# A nanobody interface with an actinomycete cyclophilin-like protein

The target was a cyclophilin-like domain-containing protein from Actinomycetes, represented by this sequence: MHDTPIHLIIGDDIVGATVWDTPTGRDLLDRLPVTLTFADFGGQEKVARLDGGLTMEGMPSGDDPEVGDLGYYAPNGVVVLYTGEVGFWNGIARIGRMEGDLSVITEHHDDFTVTIERAG

The starting nanobody was: QVQLQESGGGSVQAGGSLRLSCVASGSNFRSYAMDWYRQAPGKQRELVAGILSEALIEYGDFVKGRFTISRDNAKNTVYLQMDSLKPEDTAVYYCAAARSWYRGKQADYWGHGTQVTVSS

In silico complex, binder last:
Amino acid sequence: MHDTPIHLIIGDDIVGATVWDTPTGRDLLDRLPVTLTFADFGGQEKVARLDGGLTMEGMPSGDDPEVGDLGYYAPNGVVVLYTGEVGFWNGIARIGRMEGDLSVITEHHDDFTVTIERAG
Amino acid sequence: QVQLQESGGGSVQAGGSLRLSCVASGSNFRSYAMDWYRQAPGKQRELVAGILSEALIEYGDFVKGRFTISRDNAKNTVYLQMDSLKPEDTAVYYCAAARSWYRGKQADYWGHGTQVTVSS
């Protein structure tokens, strides 16, 4: 129906985000709350495996995510926090957007744990 | 530039074990996805195992718990522990490194390969 606010909880920090009303986004919301371990990949994104993966049915075949987007990369079954520009690629689903200062996320160079939950 | 050097291959009887190592030259090793591939004569190259971090490990279906991938970022080294070896594991094993998955898991750098031969 509508976009859904969520929280990314990283230690003592909370990053607000919005999950858009898309098939893949709704599938993610159905898994919440979830705790995932993110790893830096290439300095441009943080990636975390989500067991079972998310549906891509009803999504475009690919997308061009923006810095700050929340995404899903289907070929590898990973939730993605985009911290750099990657261009258009098949298999990318854009499913939401992080709010505010992303330094809480970009400052992690090693693995870090994020608990994702609906806000309010 | 990244250069990759495999070692640890050799001949072993069925049921035996081998440990492959791959040392990478260059900076930013921790941000690369590191993979092992294998290729038997007349067969296509296939993924054996891949690791971005301890939370993001992938194995080919044929591994069935027999192999374990790991990495030591301080030594710029990725390992493949191969247990319960079978004659069908006979192949050249290649180390590969990638900074992106968006090119269909195409690795950016490849080693020269190390031969593994498993006798009946």

The site lay largely on the target's strands, where Phe41, Val47, Tyr73 and Val78 offered nonpolar surface and Glu45 and Arg49 supplied charge. Surrounding loops contributed Trp89, Asp110 and Asp111. Numbering runs sequentially along each chain and follows no antibody scheme.

All structures, and all judgements of whether binding rose or fell, came from computation rather than measurement. Each round mutated the reference, meaning the best design up to that point.

## CDR3 and its neighbouring loops

Round 1 changed serine 53 to threonine and tyrosine 102 to arginine. In CDR2, Ser53 had hydrogen-bonded to target Asp111. In CDR3, Tyr102 had hydrogen-bonded to target Glu45 and Tyr82 and packed against Glu45, Tyr73, Val86, Trp89 and Ile92. For this binder, the pair was predicted to hinder binding severely. No reliable pose emerged. Arginine may have suited the largely nonpolar pocket poorly, although threonine could have shared the blame.

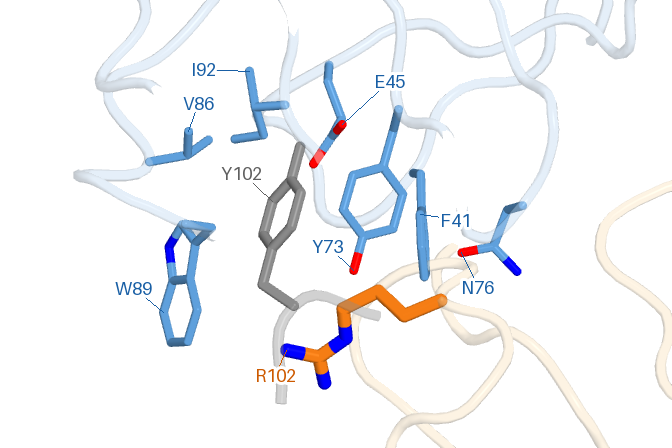
Tyrosine 102 to arginine, laid onto the earlier pose near target Glu45, Tyr73 and Trp89, with the old side chain gray, the new one orange and target residues blue. These views use one predicted model apiece and draw its polar contacts as dashes; the description keeps to bonds found in a majority of the models.

Round 2 changed arginine 99 to lysine and tryptophan 101 to isoleucine, both in CDR3. Arg99 had hydrogen-bonded to the backbone of target Gly42, while Trp101 had covered target Phe41, Tyr73, Asn76 and Val78. In our computational screen, the mutations were predicted to weaken binding. The variant could not be placed with confidence, and short, branched isoleucine perhaps failed to span the patch.

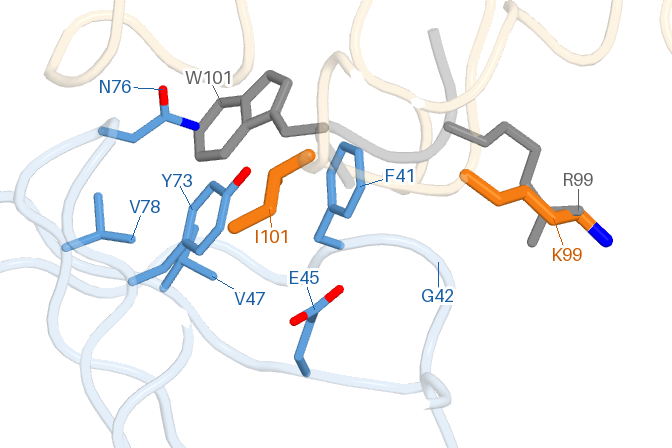
Arginine 99 to lysine and tryptophan 101 to isoleucine, beside target Phe41, Gly42 and Tyr73.

Round 3 combined leucine 56 to asparagine with tryptophan 101 to phenylalanine. Leu56, in CDR2, had rested on target Val47 and Arg49, close to the patch under Trp101. The model marked this as probably a much worse binder, and its pose was uncertain. A polar amide at 56 and a smaller, rigid ring at 101 could each have loosened the packing.

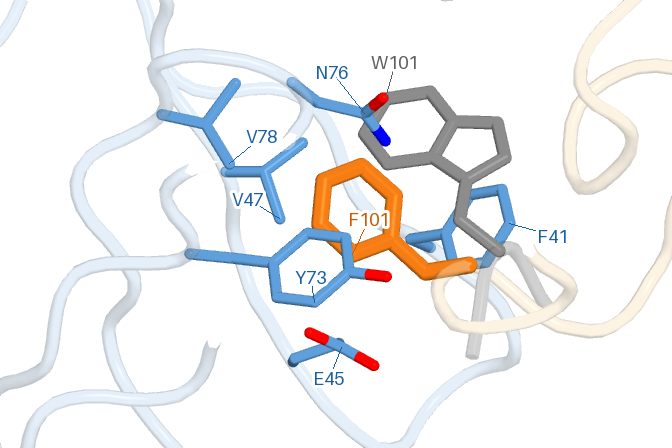
Tryptophan 101 to phenylalanine, near target Phe41, Tyr73 and Val78.

Round 4 changed arginine 30 to lysine and leucine 52 to phenylalanine. Arg30, in CDR1, had formed a salt bridge with target Asp110, and Leu52, in CDR2, had packed on target Ala39 and Phe41. Against the target, this form was predicted to perform far worse than the reference. No dependable complex was obtained. Since lysine preserved the charge, crowding by the new ring was a plausible but untested explanation.

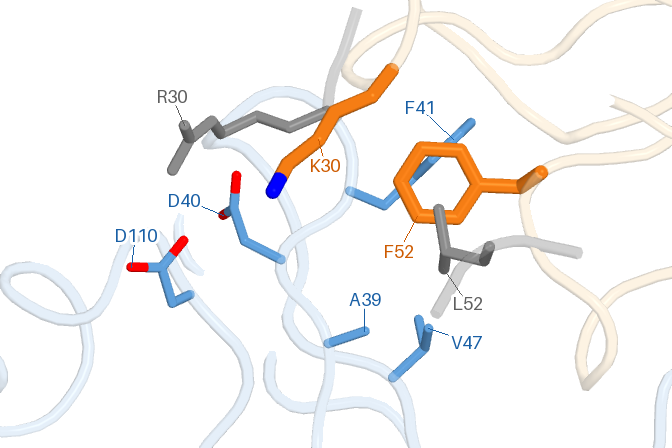
Arginine 30 to lysine and leucine 52 to phenylalanine, with target Ala39, Phe41 and Asp110.

Round 5 paired serine 100 to phenylalanine with tryptophan 101 to isoleucine. Ser100 had only grazed target Phe41, on which Trp101 packed. The pair was expected to hinder binding, and the pose was unresolved. If isoleucine left a gap, an aromatic neighbour apparently did not make up for it.

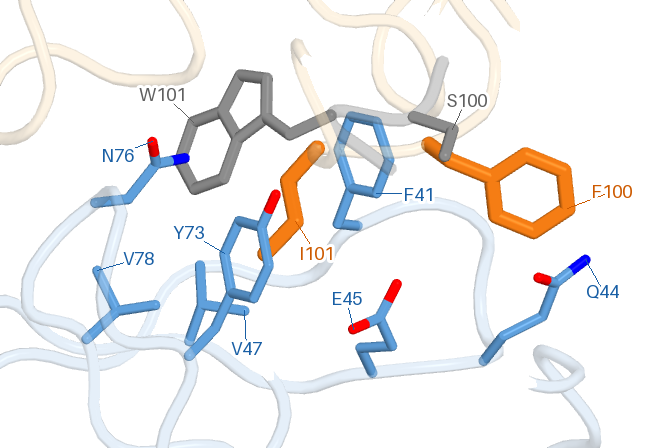
Serine 100 to phenylalanine and tryptophan 101 to isoleucine, near target Phe41 and Tyr73.

## CDR2 and the strand bearing target Arg49

Round 6 changed leucine 56 to asparagine and arginine 103 to glutamine. Leu56 had lain against target Val47 and Arg49, whereas Arg103, in CDR3, had brushed target Trp89. The screen predicted weaker binding and offered no trustworthy pose. Asn56 had now appeared in two setbacks, suggesting that this surface preferred a nonpolar partner.

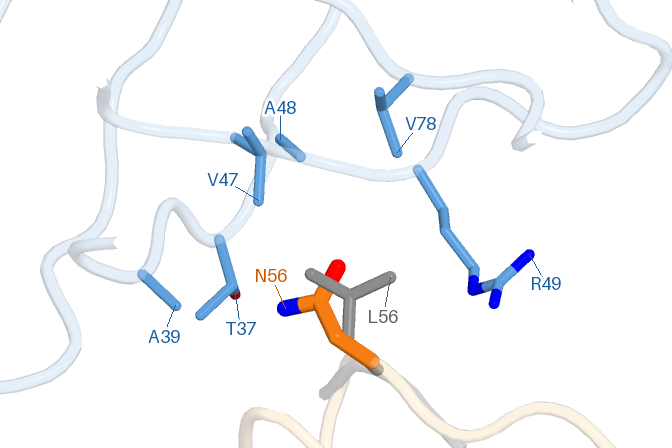
Leucine 56 to asparagine, facing target Val47, Arg49 and Val78.

Round 7 made a single mutation, glutamate 58 to aspartate, at a CDR2 residue with no lasting target contact. The result was rated a probable improvement and became the reference. Asp58 formed a salt bridge with target Arg49. The charge was unchanged, so the shorter side chain presumably held its carboxylate in a better position.

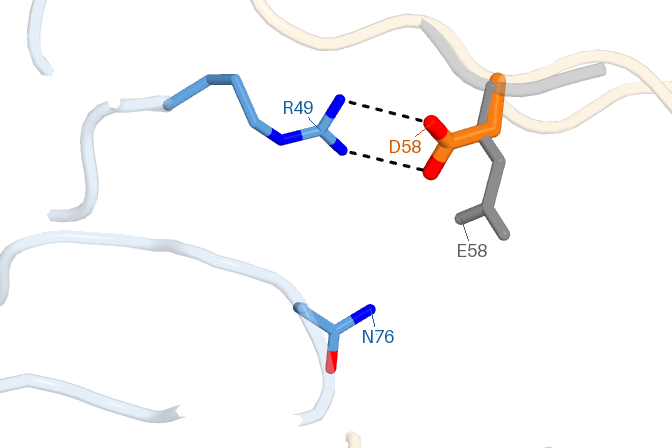
Glutamate 58 to aspartate, with target Arg49 and Asn76.

## Target Phe41 and the adjacent pocket

Round 8 changed serine 31 to threonine, serine 100 to threonine and tryptophan 101 to leucine. Ser31, in CDR1, had hydrogen-bonded to target Asp40 and, backbone to backbone, to Gly42. Ser100 had skimmed target Phe41 beside the patch covered by Trp101. This form was predicted to perform far worse than the reference, with no credible pose. Leucine was the largest chemical change, and its forked end may have fitted poorly.

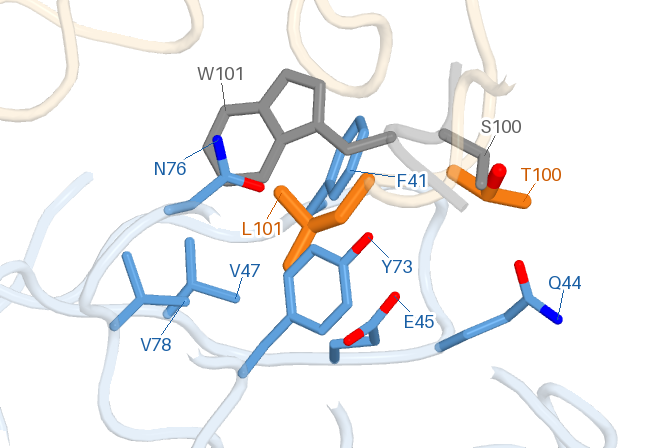
Serine 100 to threonine and tryptophan 101 to leucine, near target Phe41, Tyr73 and Val78.

Round 9 changed only tyrosine 102 to aspartate, replacing the ring that had bonded to target Glu45 and packed among Tyr73, Val86, Trp89 and Ile92. For this binder, the mutation was computed to hinder binding greatly. The model found no convincing arrangement. Aspartate probably left the pocket empty while bringing a negative charge near target Glu45.

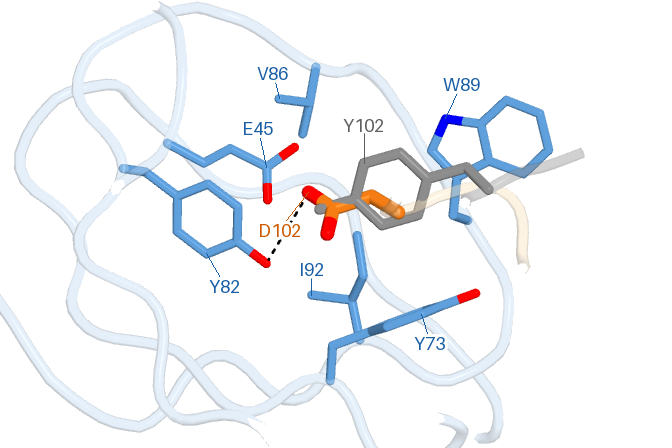
Tyrosine 102 to aspartate, among target Glu45, Tyr73, Tyr82 and Trp89.

Round 10 combined serine 31 to threonine with tryptophan 101 to methionine. Ser31 had bonded to target Asp40 and Gly42, and Trp101 had covered target Phe41, Tyr73, Asn76 and Val78. The screen predicted stronger binding, and both mutations were kept. Thr31 lost the Asp40 bond but retained the backbone bond to Gly42 and packed against that residue. Met101 contacted target Phe41, Tyr73, Val78 and now Val47, while binder Arg103 slipped off target Trp89. Unbranched, flexible methionine may have followed this surface better than isoleucine, leucine or phenylalanine, though none was tested alone.

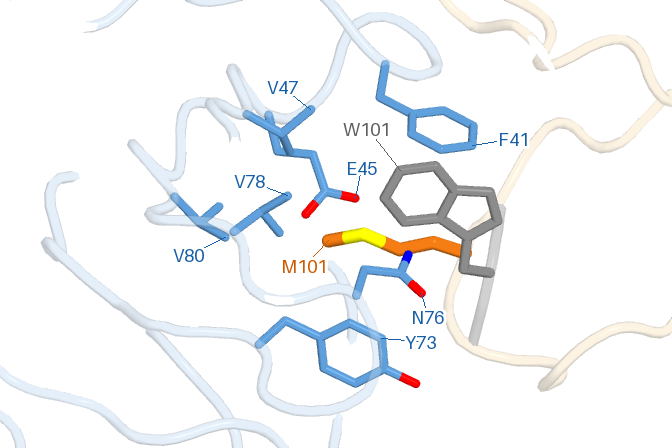
Tryptophan 101 to methionine, against target Phe41, Val47, Tyr73 and Val78.

## The flanks and tips of CDR2 and CDR3

Round 11 changed alanine 55 to serine and alanine 98 to valine. Ala55, in CDR2, had packed on target Thr37, and Ala98, in CDR3, had made marginal contact with target Phe41. The variant was judged probably a better binder and was carried forward. Both positions kept the same contacts, which left the gain unexplained.

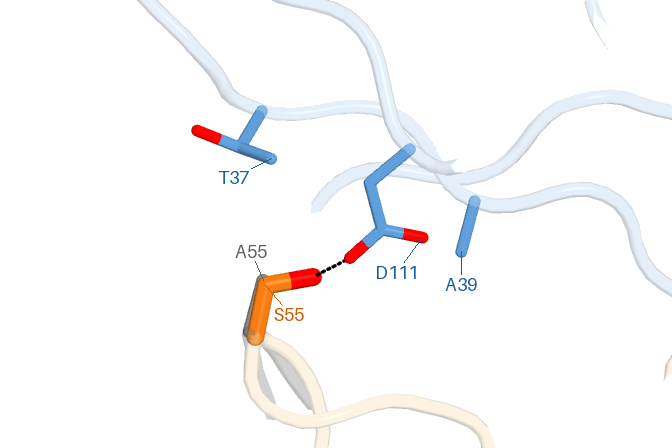
Alanine 55 to serine, near target Thr37, Ala39 and Asp111.

Round 12 changed serine 55 to threonine and tyrosine 102 to histidine. Ser55 had sat against target Thr37, and Tyr102 had occupied its pocket, bonding to target Glu45 and Tyr82. This form was expected to perform far worse than the reference, and its placement was unreliable. Histidine probably lacked the reach to reproduce those bonds, although threonine's effect could not be separated.

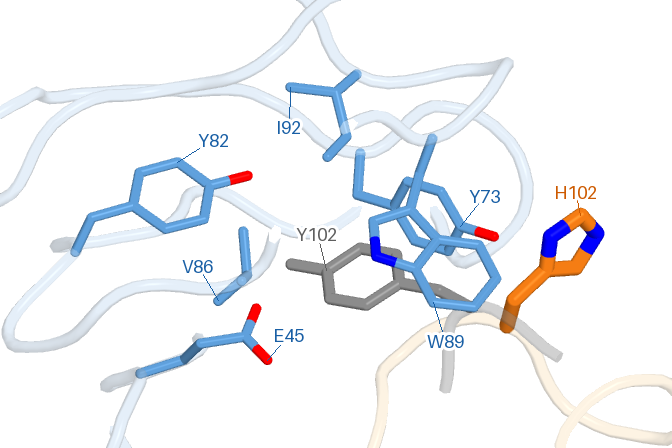
Tyrosine 102 to histidine, among target Glu45, Tyr82, Trp89 and Ile92.

Round 13 changed glutamate 54 to proline, leucine 56 to phenylalanine and arginine 103 to asparagine. Glu54 and Arg103 had lightly touched target Asp111 and Trp89, respectively, while Leu56 had packed on target Val47 and Arg49. Together the mutations were predicted to help binding, and all were retained. Phe56 extended the packing to target Val78, while Pro54 and Asn103 remained peripheral. Binder Ser55 gained a backbone hydrogen bond to target Asp111, and Met101 lost a contact with target Asn76. The larger ring, a stiffer CDR2 turn or the removal of an acid near Asp111 might each have contributed.

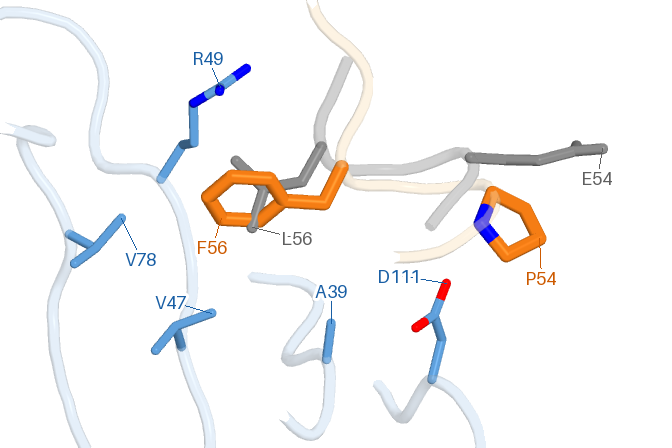
Glutamate 54 to proline and leucine 56 to phenylalanine, with target Val47, Arg49, Val78 and Asp111.

Round 14 changed proline 54 to serine, serine 100 to glycine and tyrosine 102 to tryptophan. Pro54 and Ser100 had grazed target Asp111 and Phe41, respectively, and Tyr102 had filled the pocket by target Glu45. The screen predicted much weaker binding. Trp102 lay outside the pocket, packing on target Phe41 and making a backbone hydrogen bond to Asn76, while Met101 moved from target Phe41 to Trp89. Gly100 still skirted Phe41, but Ser54 had no stable contact and Ser55 lost target Thr37 and Asp111. An oversized ring, perhaps aided by looser loops, seemed to have rearranged the interface.

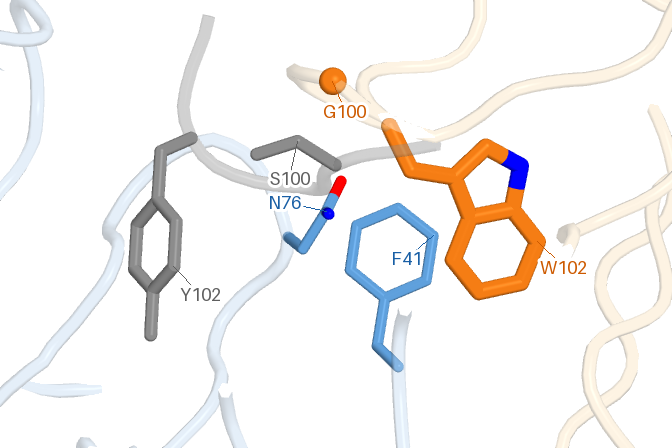
Serine 100 to glycine and tyrosine 102 to tryptophan near target Phe41 and Asn76, with the old binder laid onto the new pose.

Round 15 changed serine 100 to threonine and lysine 105 to glycine, both in CDR3. Ser100 had just reached target Phe41, and Lys105 had no persistent partner. The variant was assessed as probably a better binder and became the reference. Neither position gained a contact, so the cause was unclear. With both of round 8's threonines now accepted, Leu101 looked the likeliest source of that setback.

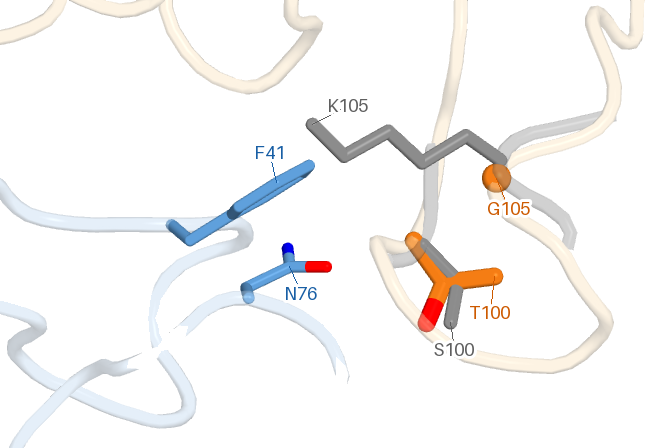
Serine 100 to threonine and lysine 105 to glycine, with target Phe41 and Asn76.

Round 16 changed phenylalanine 56 to leucine, methionine 101 to isoleucine and glutamine 106 to asparagine. Phe56 had by then covered target Ala39, Val47, Arg49 and Val78, and Met101 had covered target Phe41, Val47, Tyr73 and Val78. Gln106, in CDR3, had no regular contact. This form was predicted to perform far worse than the reference. Leu56 retained only Arg49, Ile101 retained only Phe41 and Tyr73, and Asn106 remained uninvolved. Binder Ile57 lost its backbone bond to target Arg49, and Asn103 left target Trp89. Uncovering target Val47 and Val78 from both sides was the likely cause.

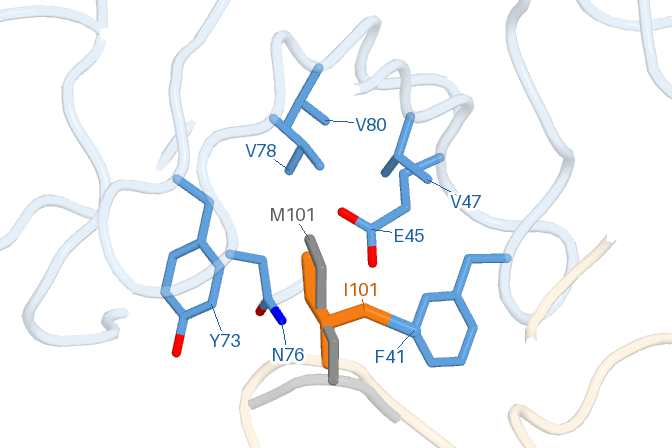
Methionine 101 to isoleucine, near target Phe41, Val47, Tyr73 and Val78.

## What the target asked of a binder

The best design came from round 15 and included the mutations of rounds 7, 10, 11 and 13. It had a confidently modelled interface and was predicted to bind far better than the starting nanobody.

Its sequence was: QVQLQESGGGSVQAGGSLRLSCVASGSNFRTYAMDWYRQAPGKQRELVAGILSPSFIDYGDFVKGRFTISRDNAKNTVYLQMDSLKPEDTAVYYCAAVRTMYNGGQADYWGHGTQVTVSS

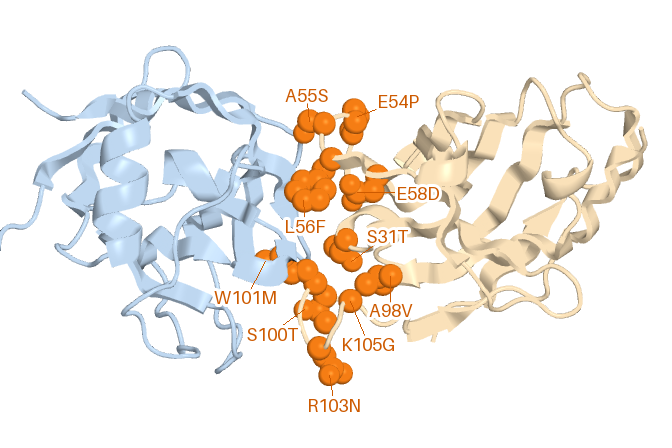
The final complex, with the target pale blue, the binder pale orange and side chains that differ from the start shown as orange spheres.

The predictions favored tyrosine at binder position 102, where it filled the pocket lined by target Tyr73, Val86, Trp89 and Ile92 and hydrogen-bonded to Glu45 and Tyr82. They also favored continuous nonpolar cover over target Phe41, Val47 and Val78, supplied by flexible Met101, aromatic Phe56 and the smaller Leu52 and Ala33.

Around this core, the preferred design placed a short acid, Asp58, against target Arg49, which Ile57 also held through its backbone. Arg30 paired with target Asp110, and the small polar Ser53 and Ser55 bonded to target Asp111.

The predictions argued against replacing Tyr102 with a charged residue or a differently sized ring. They also disfavored isoleucine, leucine or phenylalanine at 101, asparagine at 56 and possibly extra bulk at 52, although these appeared only alongside other mutations.